# Side-chain chemistry at a binding site on ribonuclease VapC

A binder for this largely helical site on ribonuclease VapC, from an unclassified Microbacterium, has to cover aromatic and aliphatic side chains while accommodating the charged residues around them. Burying nonpolar surface is generally favorable, but taking water from a polar group is costly unless another partner replaces it.

Target sequence: MILVDSSMWIDYFRAAPSPRRSRMEALIIGGGEVVLTEPVVMELLSGVRGSKELALVESVAERVPVVAIDPSQDFRAAAELARASRSNGHPIRSMVDCLIAAVAIRNGIPLLHDDRDYGYLAEVSPLRFA

Starting 63-residue minibinder: SKGPSEEQQIQILKNAGRELDRFIKILAEDNKNASEEKIKENIQALIVMLLILLLIVRQEMRQ

Modelled complex:
């Protein structure tokens, strides 16, 4: 089971060659199980650039299982991750990344991503990568 | 887990078929008077949609 962040989905939809696209293709061909979380769904829907992308995003958002945010734990955990990374010399640019990381950590799910900030979060947490 | 029933499997495939049909209609409209380059782009978009549906359907069939 792998939590796939919004940047990985977007790179795949746009069909540009990249090392990260090859990782996404290997996951699809290998039959890997993928999940979303609400902050990823929000980023996908907000970033749509036309009717083709909307159709792709809607298929993913409607049918890929969602690992839900736990409002009693995940917002606090995201804030703790942001503070820990800042104290470690790497302020995180997006609180949404911290929230996605918190969901992944709580569920013990590896993250597939294309954002350096997750590397910094992994320096201060048990966050794992696919 | 034993996976989905026959009725559930049929519904999974019907849902995928509806999504694909919707996407094909979007591509058909976009291909009207399209350049050779645009047509190639739309073929790639169709391939992407098919691979996404493959991922989704395989995962649903394992549930």
């Amino acid at each position: 089971m792998i939590l796939v962040d919004s940047s990985m989905w977007i790179d795949y939809f746009r069909a540009a060659p990249s090392p990260r696209r090859s990782r996404m293709e290997a996951l699809i061909i290998g039959g890997g199980e993928v999940v979303l979380t609400e902050p990823v769904v929000m980023e996908l829907l907000s970033g749509v650039r036309g009717s083709k992308e909307l159709a792709l995003v809607e298929s993913v958002a409607e049918r890929v299982p969602v690992v839900a945010i736990d409002p009693s734990q995940d917002f606090r955990a995201a804030a703790e991750l942001a503070r820990a990374s800042r104290s470690n010399g790497h302020p995180i640019r997006s609180m949404v990344d911290c929230l996605i990381a918190a969901v992944a950590i709580r569920n013990g799910i590896p993250l597939l991503h294309d954002d350096r900030d997750y590397g910094y979060l992994a320096e201060v947490s048990p966050l794992r990568f696919a | 887990s034993k996976g989905p029933s026959e009725e559930q499997q049929i519904q999974i495939l019907k849902n995928a078929g509806r999504e694909l049909d919707r996407f094909i209609k979007i591509l058909a409209e976009d291909n009207k008077n399209a350049s050779e380059e645009k047509i190639k782009e739309n073929i790639q978009a169709l391939i992407v949609m098919l691979l996404i549906l493959l991922l989704i359907v395989r995962q649903e069939m394992r549930q």

All structures here were predicted, and outcomes reflect computation rather than measured affinity. Each round edited the best design so far, the running best, and was compared with it. Residues belong to the binder unless assigned to the target.

## Round 1: Asp30Glu + Arg62Lys

Asp30, on the first helix, formed a salt bridge with target Lys52. Arg62, on the second, paired with target Glu33 and hydrogen-bonded to the backbone of target Gly31. With both edits, predicted binding came out about equal to the starting design, which was retained. Glu30 kept its bridge, while Lys62 kept only the backbone bond, suggesting that the Glu33 pairing contributed little.

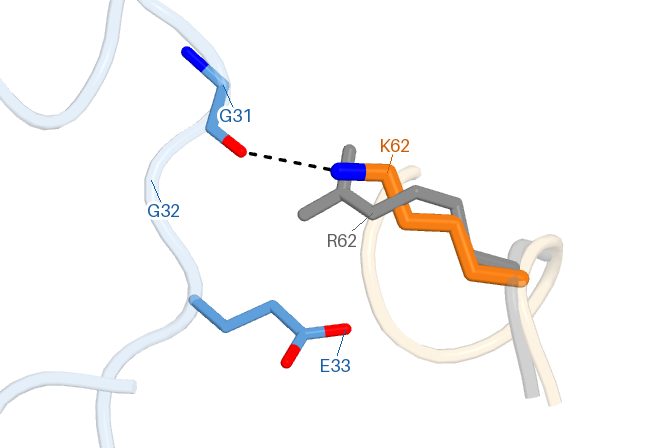
Arg62Lys beside target Gly31, Gly32 and Glu33, with the old side chain gray, the new one orange and target residues blue. These views use one predicted model apiece and draw its polar contacts as dashes; some don't hold up in repeat predictions, and the text doesn't count them.

## Round 2: Asn42Ala

Asn42, on the second helix, hydrogen-bonded to target Lys52. According to the structural model, Asn42Ala decreased binding, and it was dropped. The variant could not be placed reliably, perhaps because a methyl group cannot accept the hydrogen bond that helped hold the lysine.

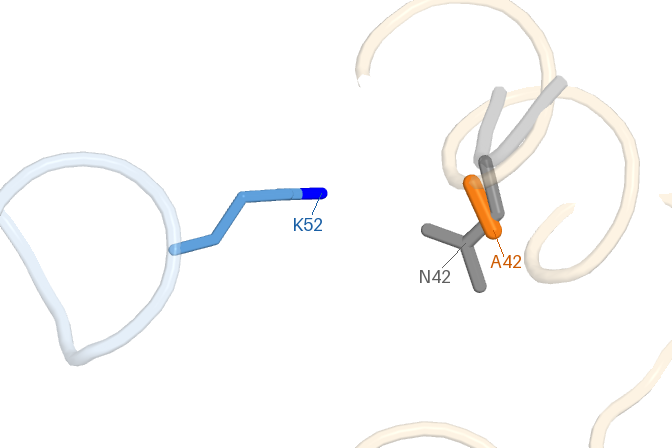
Asn42Ala beside target Lys52.

## Round 3: Ala16Gln + Lys38Tyr + Arg58Trp

Ala16 grazed target Arg63, Lys38 lay near the like-charged target Lys52, and Arg58 hydrogen-bonded to the backbone of target Ile28 and Ile29. The predicted effect on binding was strongly detrimental. No dependable complex emerged. Tryptophan cannot reproduce arginine's spread of hydrogen-bond donors, a plausible cause, although the other edits may have contributed.

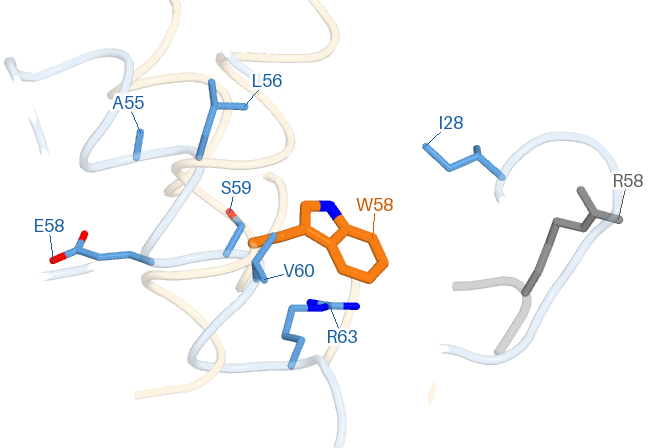
Arg58Trp, with the variant laid onto the earlier design's pose, shown with target Ile28, Leu56, Val60 and Arg63.

## Round 4: Ile12Phe + Ala16Lys + Arg62Lys

Ile12 and Ala16 both brushed target Arg63, while Arg62 engaged target Gly31 and Glu33. Predicted binding strength seemed far lower than for the running best, and the binder's position was uncertain. Since Lys62 had been tolerated in round 1, added bulk or positive charge near target Arg63 was the likelier problem.

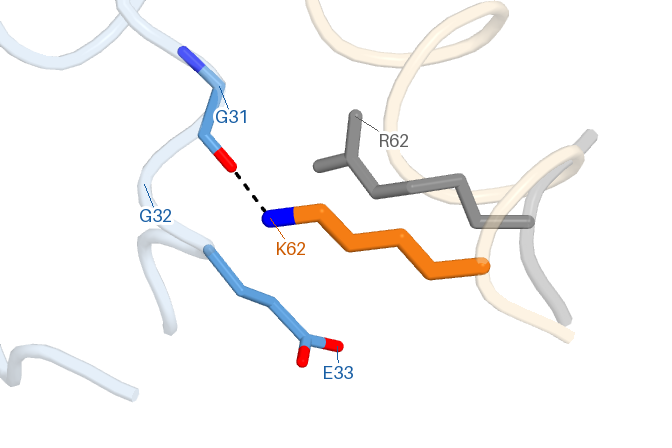
Arg62Lys near target Gly31, Gly32 and Glu33.

## Round 5: Glu19Leu + Ile52Trp + Gln63Thr

Glu19 hydrogen-bonded to target Ser59, close to the like-charged target Glu62. Ile52 rested against target Tyr12 and Phe13, and Gln63, at the chain's end, skimmed target Glu33. With these edits, computed binding came out much weaker, with no credible docking. An indole may have overfilled the space beside the aromatic rings, and leucine could not supply Glu19's hydrogen bond.

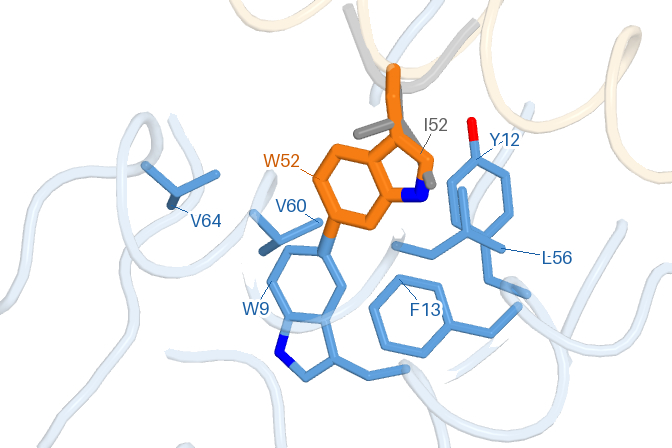
Ile52Trp among target Trp9, Tyr12, Phe13, Leu56 and Val60.

## Round 6: Ile12Leu + Arg58Ile

Ile12 made only glancing contact with target Arg63, while Arg58 bonded to the backbone at target Ile28 and Ile29. According to the model, the pair greatly decreased binding and left the complex poorly defined. Exchanging leucine for isoleucine is mild, so the loss of arginine's donors was the more probable cause.

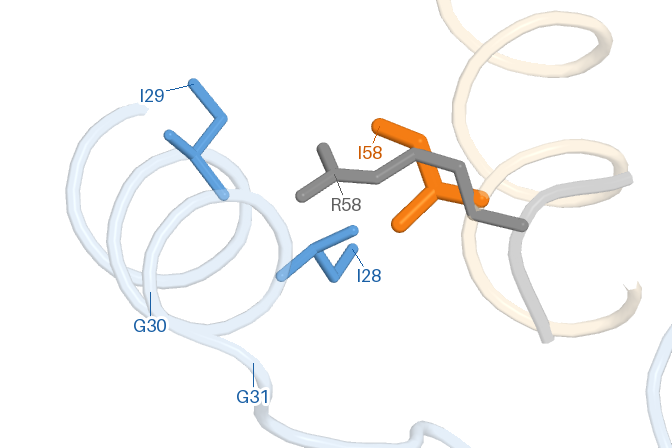
Arg58Ile beside target Ile28, Ile29, Gly30 and Gly31.

## Round 7: Ile26Trp + Arg62Tyr

Ile26, on the first helix, lay against target Ser51 and Lys52, and Arg62 contacted target Gly31 and Glu33. The computed effect on binding was severely detrimental, and no arrangement could be trusted. Tryptophan may have crowded the target helix, while tyrosine removed the positive charge that both arginine and lysine had offered at position 62.

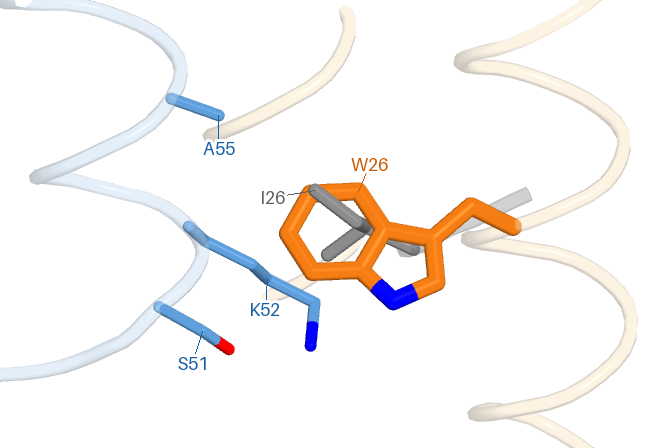
Ile26Trp beside target Ser51, Lys52 and Ala55.

## Round 8: Ile52Leu

Ile52 sat against target Tyr12 and Phe13. Modelled binding strength for Ile52Leu seemed level with the running best, which stayed in place. Leucine packed instead on target Leu56 and Val60, and Arg62 lost its bridge to target Glu33. A side chain of equal size had apparently traded one nonpolar contact surface for another.

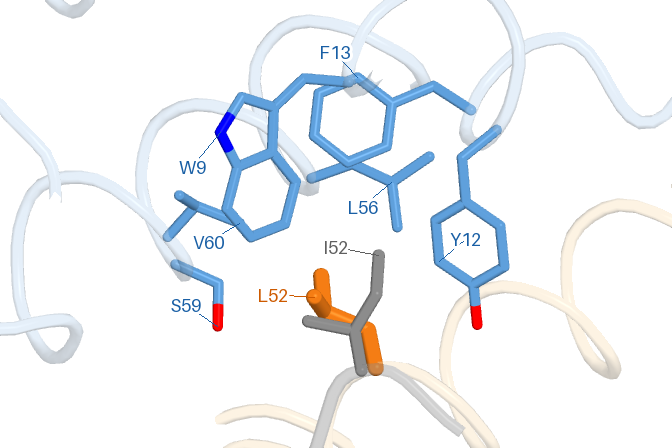
Ile52Leu among target Tyr12, Phe13, Leu56 and Val60.

## Round 9: Ile26Phe + Ile56Phe

Ile26 touched target Ser51 and Lys52, and Ile56 leaned on target Arg63. With both phenylalanines, predicted binding came out far weaker, and the binding mode was unresolved. As in round 7, a ring at position 26 may have been too bulky, though crowding at position 56 was equally possible.

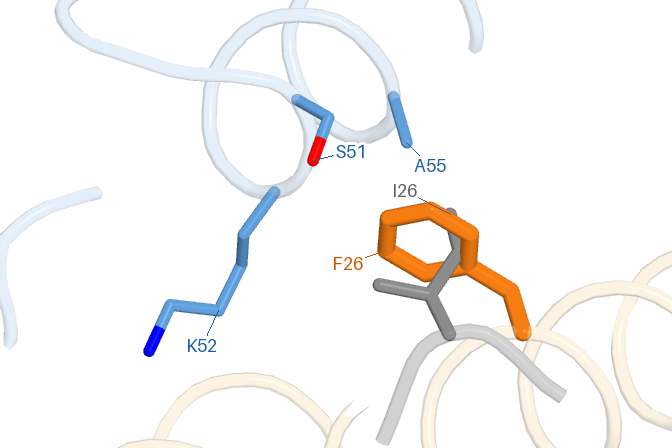
Ile26Phe near target Ser51, Lys52 and Ala55.

## Round 10: Glu19Asp + Ile26Met + Asp30His

On the first helix, Glu19 bonded to target Ser59, Ile26 contacted target Ser51 and Lys52, and Asp30 paired with that lysine. According to the model, these edits sharply decreased binding. Without a reliable structure the cause remained open, but aspartate may have fallen short of the serine, and histidine lacked the negative charge for a salt bridge.

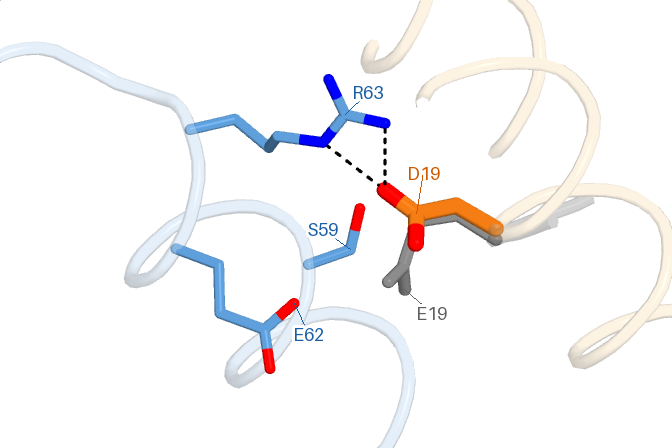
Glu19Asp beside target Ser59, Glu62 and Arg63.

## Round 11: Gln44Glu

Gln44, on the second helix, had no persistent contact with the target. The predicted effect of Gln44Glu on binding was strongly favorable, and the variant became the running best. Glu44 formed a salt bridge with target Arg21 and packed on target Ala15. Val48 shifted from target Phe13 to Ala15, Leu51 reached target Glu25, and Arg58 exchanged its bond to target Ile29 for packing on Gly31. Because glutamine and glutamate are nearly identical in shape, the new charge probably drove the gain.

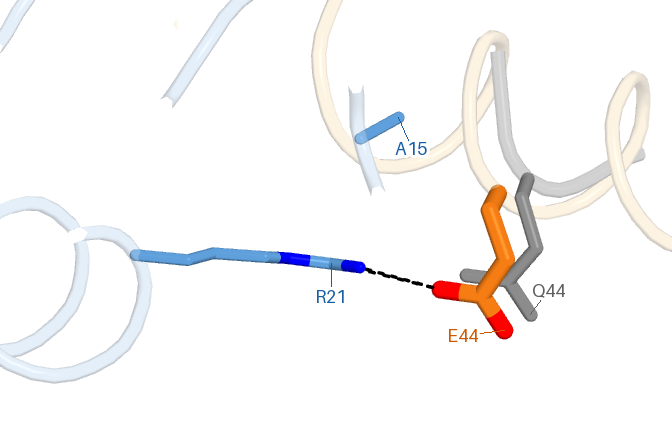
Gln44Glu beside target Ala15 and Arg21.

## Round 12: Arg22Lys + Asp30Glu + Glu44Gln

Arg22 had no lasting target partner, Asp30 paired with target Lys52, and Glu44 engaged target Arg21 and Ala15. Predicted binding strength seemed lower than for the running best. Lys22 remained unengaged, and Glu30 kept the bridge while packing on the lysine. Gln44 lost its partners, and Ile26, Leu51 and Ile52 shed some packing. Neutralizing position 44 most likely explained the decline.

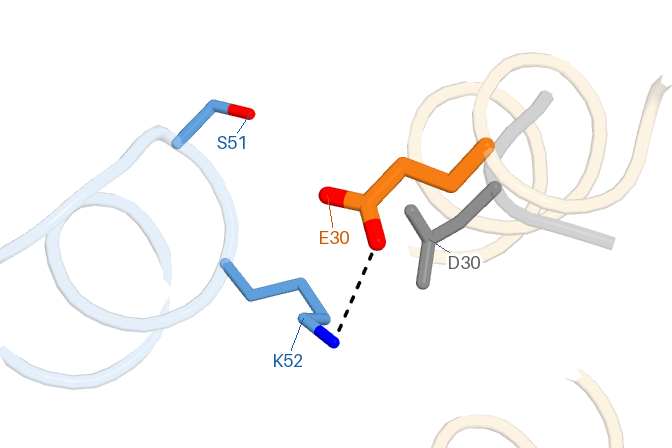
Asp30Glu beside target Ser51 and Lys52.

## Round 13: Asn42Val + Glu44Ser + Glu60Met

Asn42 hydrogen-bonded to target Lys52, while Glu44 and Glu60 paired with target Arg21 and Arg63, respectively. With these edits, computed binding came out much weaker, and no convincing complex formed. None of the replacements could pair with a positive charge, so the second helix had probably lost anchors along its length.

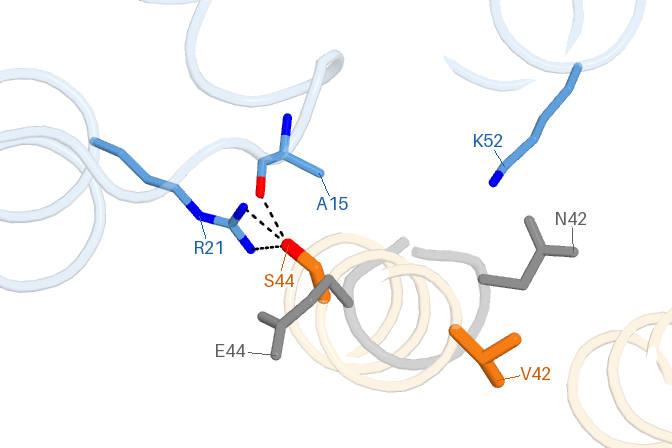
Glu44Ser and Asn42Val with target Ala15, Arg21 and Lys52.

## Round 14: Leu51His + Glu60Asp

Leu51 lay against target Glu25 and Ile28, and Glu60 bridged to target Arg63. According to the model, the edits decreased binding. His51 hydrogen-bonded to target Tyr12 and packed on Ile29, but Asp60 found no stable partner. The contacts of Val48 and Arg58 also shifted. Aspartate was apparently too short, and a polar ring may have suited this partly nonpolar surface less well than leucine.

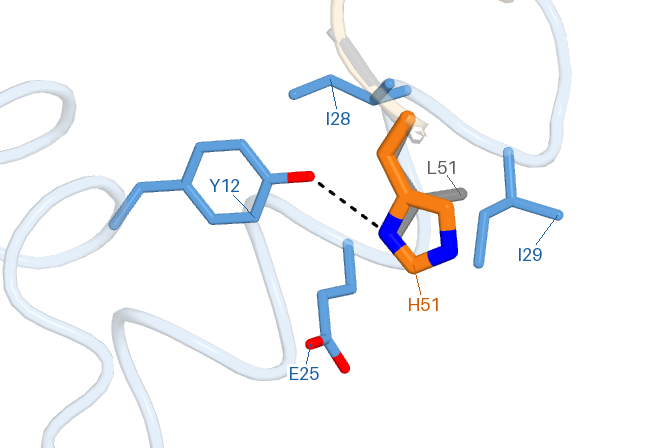
Leu51His among target Tyr12, Glu25, Ile28 and Ile29.

## Round 15: Asp30Asn + Lys38Ser + Glu44Asp

Asp30 paired with target Lys52, Lys38 sat near that same charge, and Glu44 contacted target Arg21 and Ala15. The predicted effect on binding was strongly detrimental, leaving the binder's placement in doubt. Neutralizing one carboxylate and shortening another may have outweighed any relief from removing the lysine repulsion.

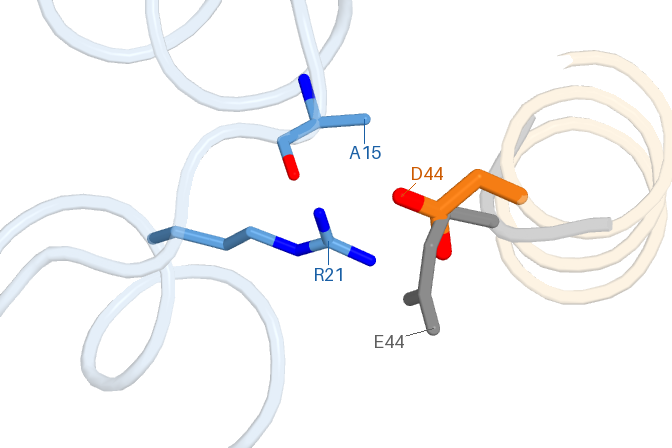
Glu44Asp near target Ala15 and Arg21.

## Round 16: Asp30Glu + Ala45Tyr

Asp30 bridged to target Lys52, while Ala45, on the second helix, scarcely reached target Ala15. Modelled binding strength seemed higher than for the running best, and both edits were carried forward. Tyr45 hydrogen-bonded to the backbone of target Arg14 and packed on target Arg14, Ala15, Lys52 and Leu56. Glu30 kept the bridge and packed on target Lys52, which gained a salt bridge from Glu41 but lost contact with Ile26. Tyrosine probably filled a vacant space, although its contribution was not isolated.

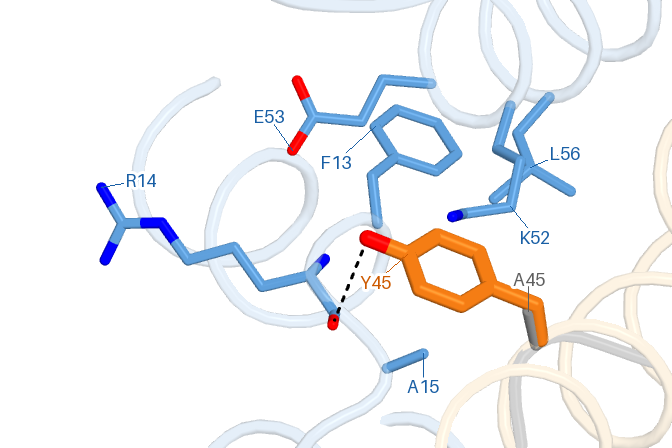
Ala45Tyr among target Arg14, Ala15, Lys52 and Leu56.

## Round 17: Met49Lys + Ile52Leu + Leu54Tyr

Met49 touched target Leu56, Ile52 packed on target Tyr12, Phe13, Leu56 and Val60, and Leu54 grazed target Ile28. With these edits, predicted binding came out stronger, giving a new running best. Lys49 preserved the Leu56 contact, and Tyr54 settled on target Ile28. Leu52 exchanged target Phe13 for Trp9 and made a backbone hydrogen bond to target Tyr12. Leu51 also reached target Ile29, and Arg58 bonded to the backbone of target Gly32. Fuller packing was a plausible explanation, but no edit could be credited alone, and Ile52Leu had earlier been neutral.

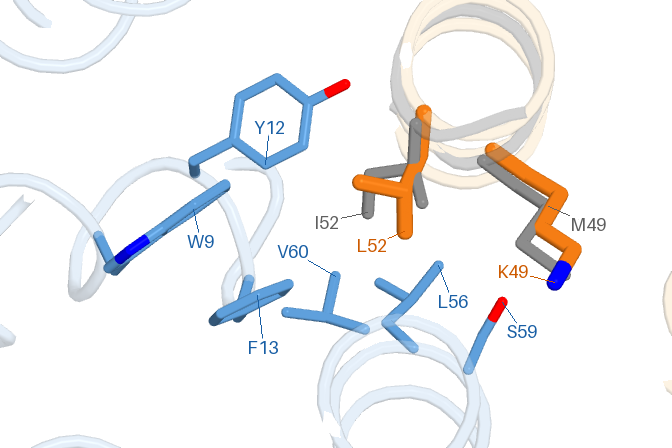
Ile52Leu and Met49Lys with target Trp9, Tyr12, Phe13, Leu56 and Val60.

## Round 18: Tyr45Thr + Leu51Val + Arg58Met

Tyr45 spanned target Arg14, Ala15, Lys52 and Leu56, Leu51 contacted target Glu25 and Ile29, and Arg58 held the target backbone at Ile28 and Gly32. According to the model, the edits greatly decreased binding. Thr45 touched only target Lys52, Val51 moved to target Tyr12 and Ile28, and Met58 disengaged. Val48 lost a backbone bond to target Tyr12, and Leu52 left target Trp9. Reduced packing and lost hydrogen bonds probably acted together.

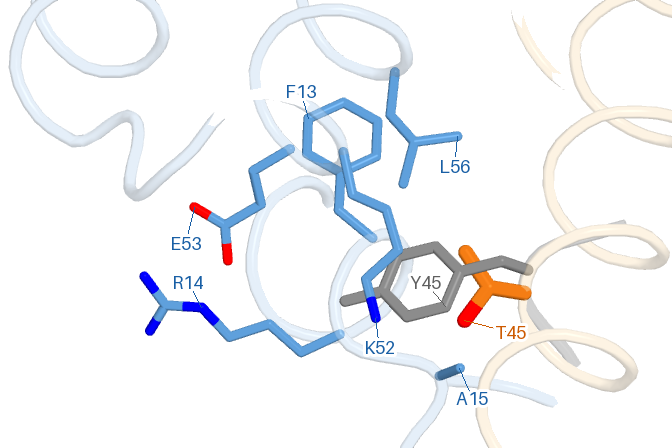
Tyr45Thr among target Arg14, Ala15, Lys52 and Leu56.

## Round 19: Phe23Trp + Glu44Phe + Glu60Val

Phe23 covered target Lys52, Ala55 and Leu56, while Glu44 and Glu60 paired with target Arg21 and Arg63. The computed effect on binding was severely detrimental, with no trustworthy geometry. As in round 13, both arginines lost these acidic partners, which may have sufficed whether or not tryptophan fitted.

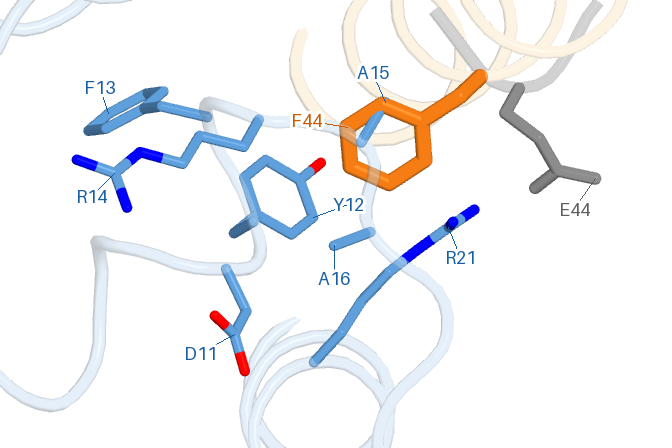
Glu44Phe, with the variant laid onto the earlier design's pose, shown with target Tyr12, Arg14, Ala15 and Arg21.

## What the target asks of a binder

The best design, from round 17, carried Asp30Glu + Gln44Glu + Ala45Tyr + Met49Lys + Ile52Leu + Leu54Tyr. Its interface was modelled with confidence, and its predicted binding was far stronger than that of the starting design.

Final sequence: SKGPSEEQQIQILKNAGRELDRFIKILAEENKNASEEKIKENIEYLIVKLLLLYLIVRQEMRQ

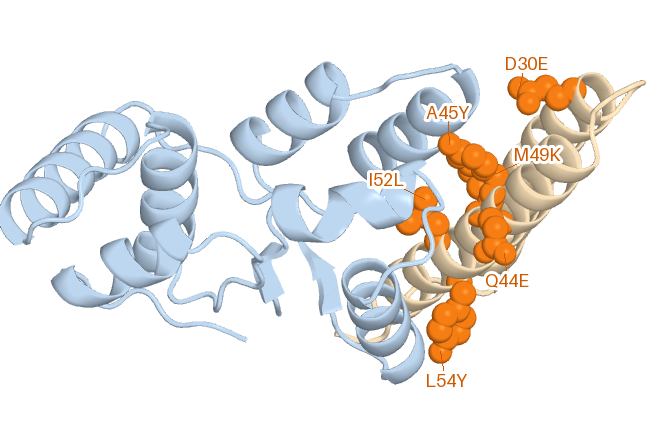
The final complex, with the target pale blue, the binder pale orange and side chains that differ from the start as orange spheres.

The predictions favored a nonpolar core bordered by acidic side chains. Val48, Leu51, Leu52 and Leu55 covered the patch containing target Trp9, Tyr12, Ile28, Ile29, Val34, Leu56 and Val60, with Phe23, Tyr45 and Tyr54 adding aromatic packing. Glu44, facing target Arg21, had the clearest support from a single edit. Glu30 and Glu41 paired with target Lys52, and Glu19 and Glu60 with target Arg63. Arg58 and Gln59 supplied hydrogen bonds to the target backbone between Ile28 and Val34.

The predictions disfavored neutralizing or shortening the glutamates at positions 19, 44 and 60, removing the acid at 30, replacing Arg58, or placing large rings at 26, 52 and 56, although most of these warnings rested on combined edits. Asn42 also appeared worth keeping, since alanine alone weakened predicted binding, even though the final model no longer showed its bond to target Lys52.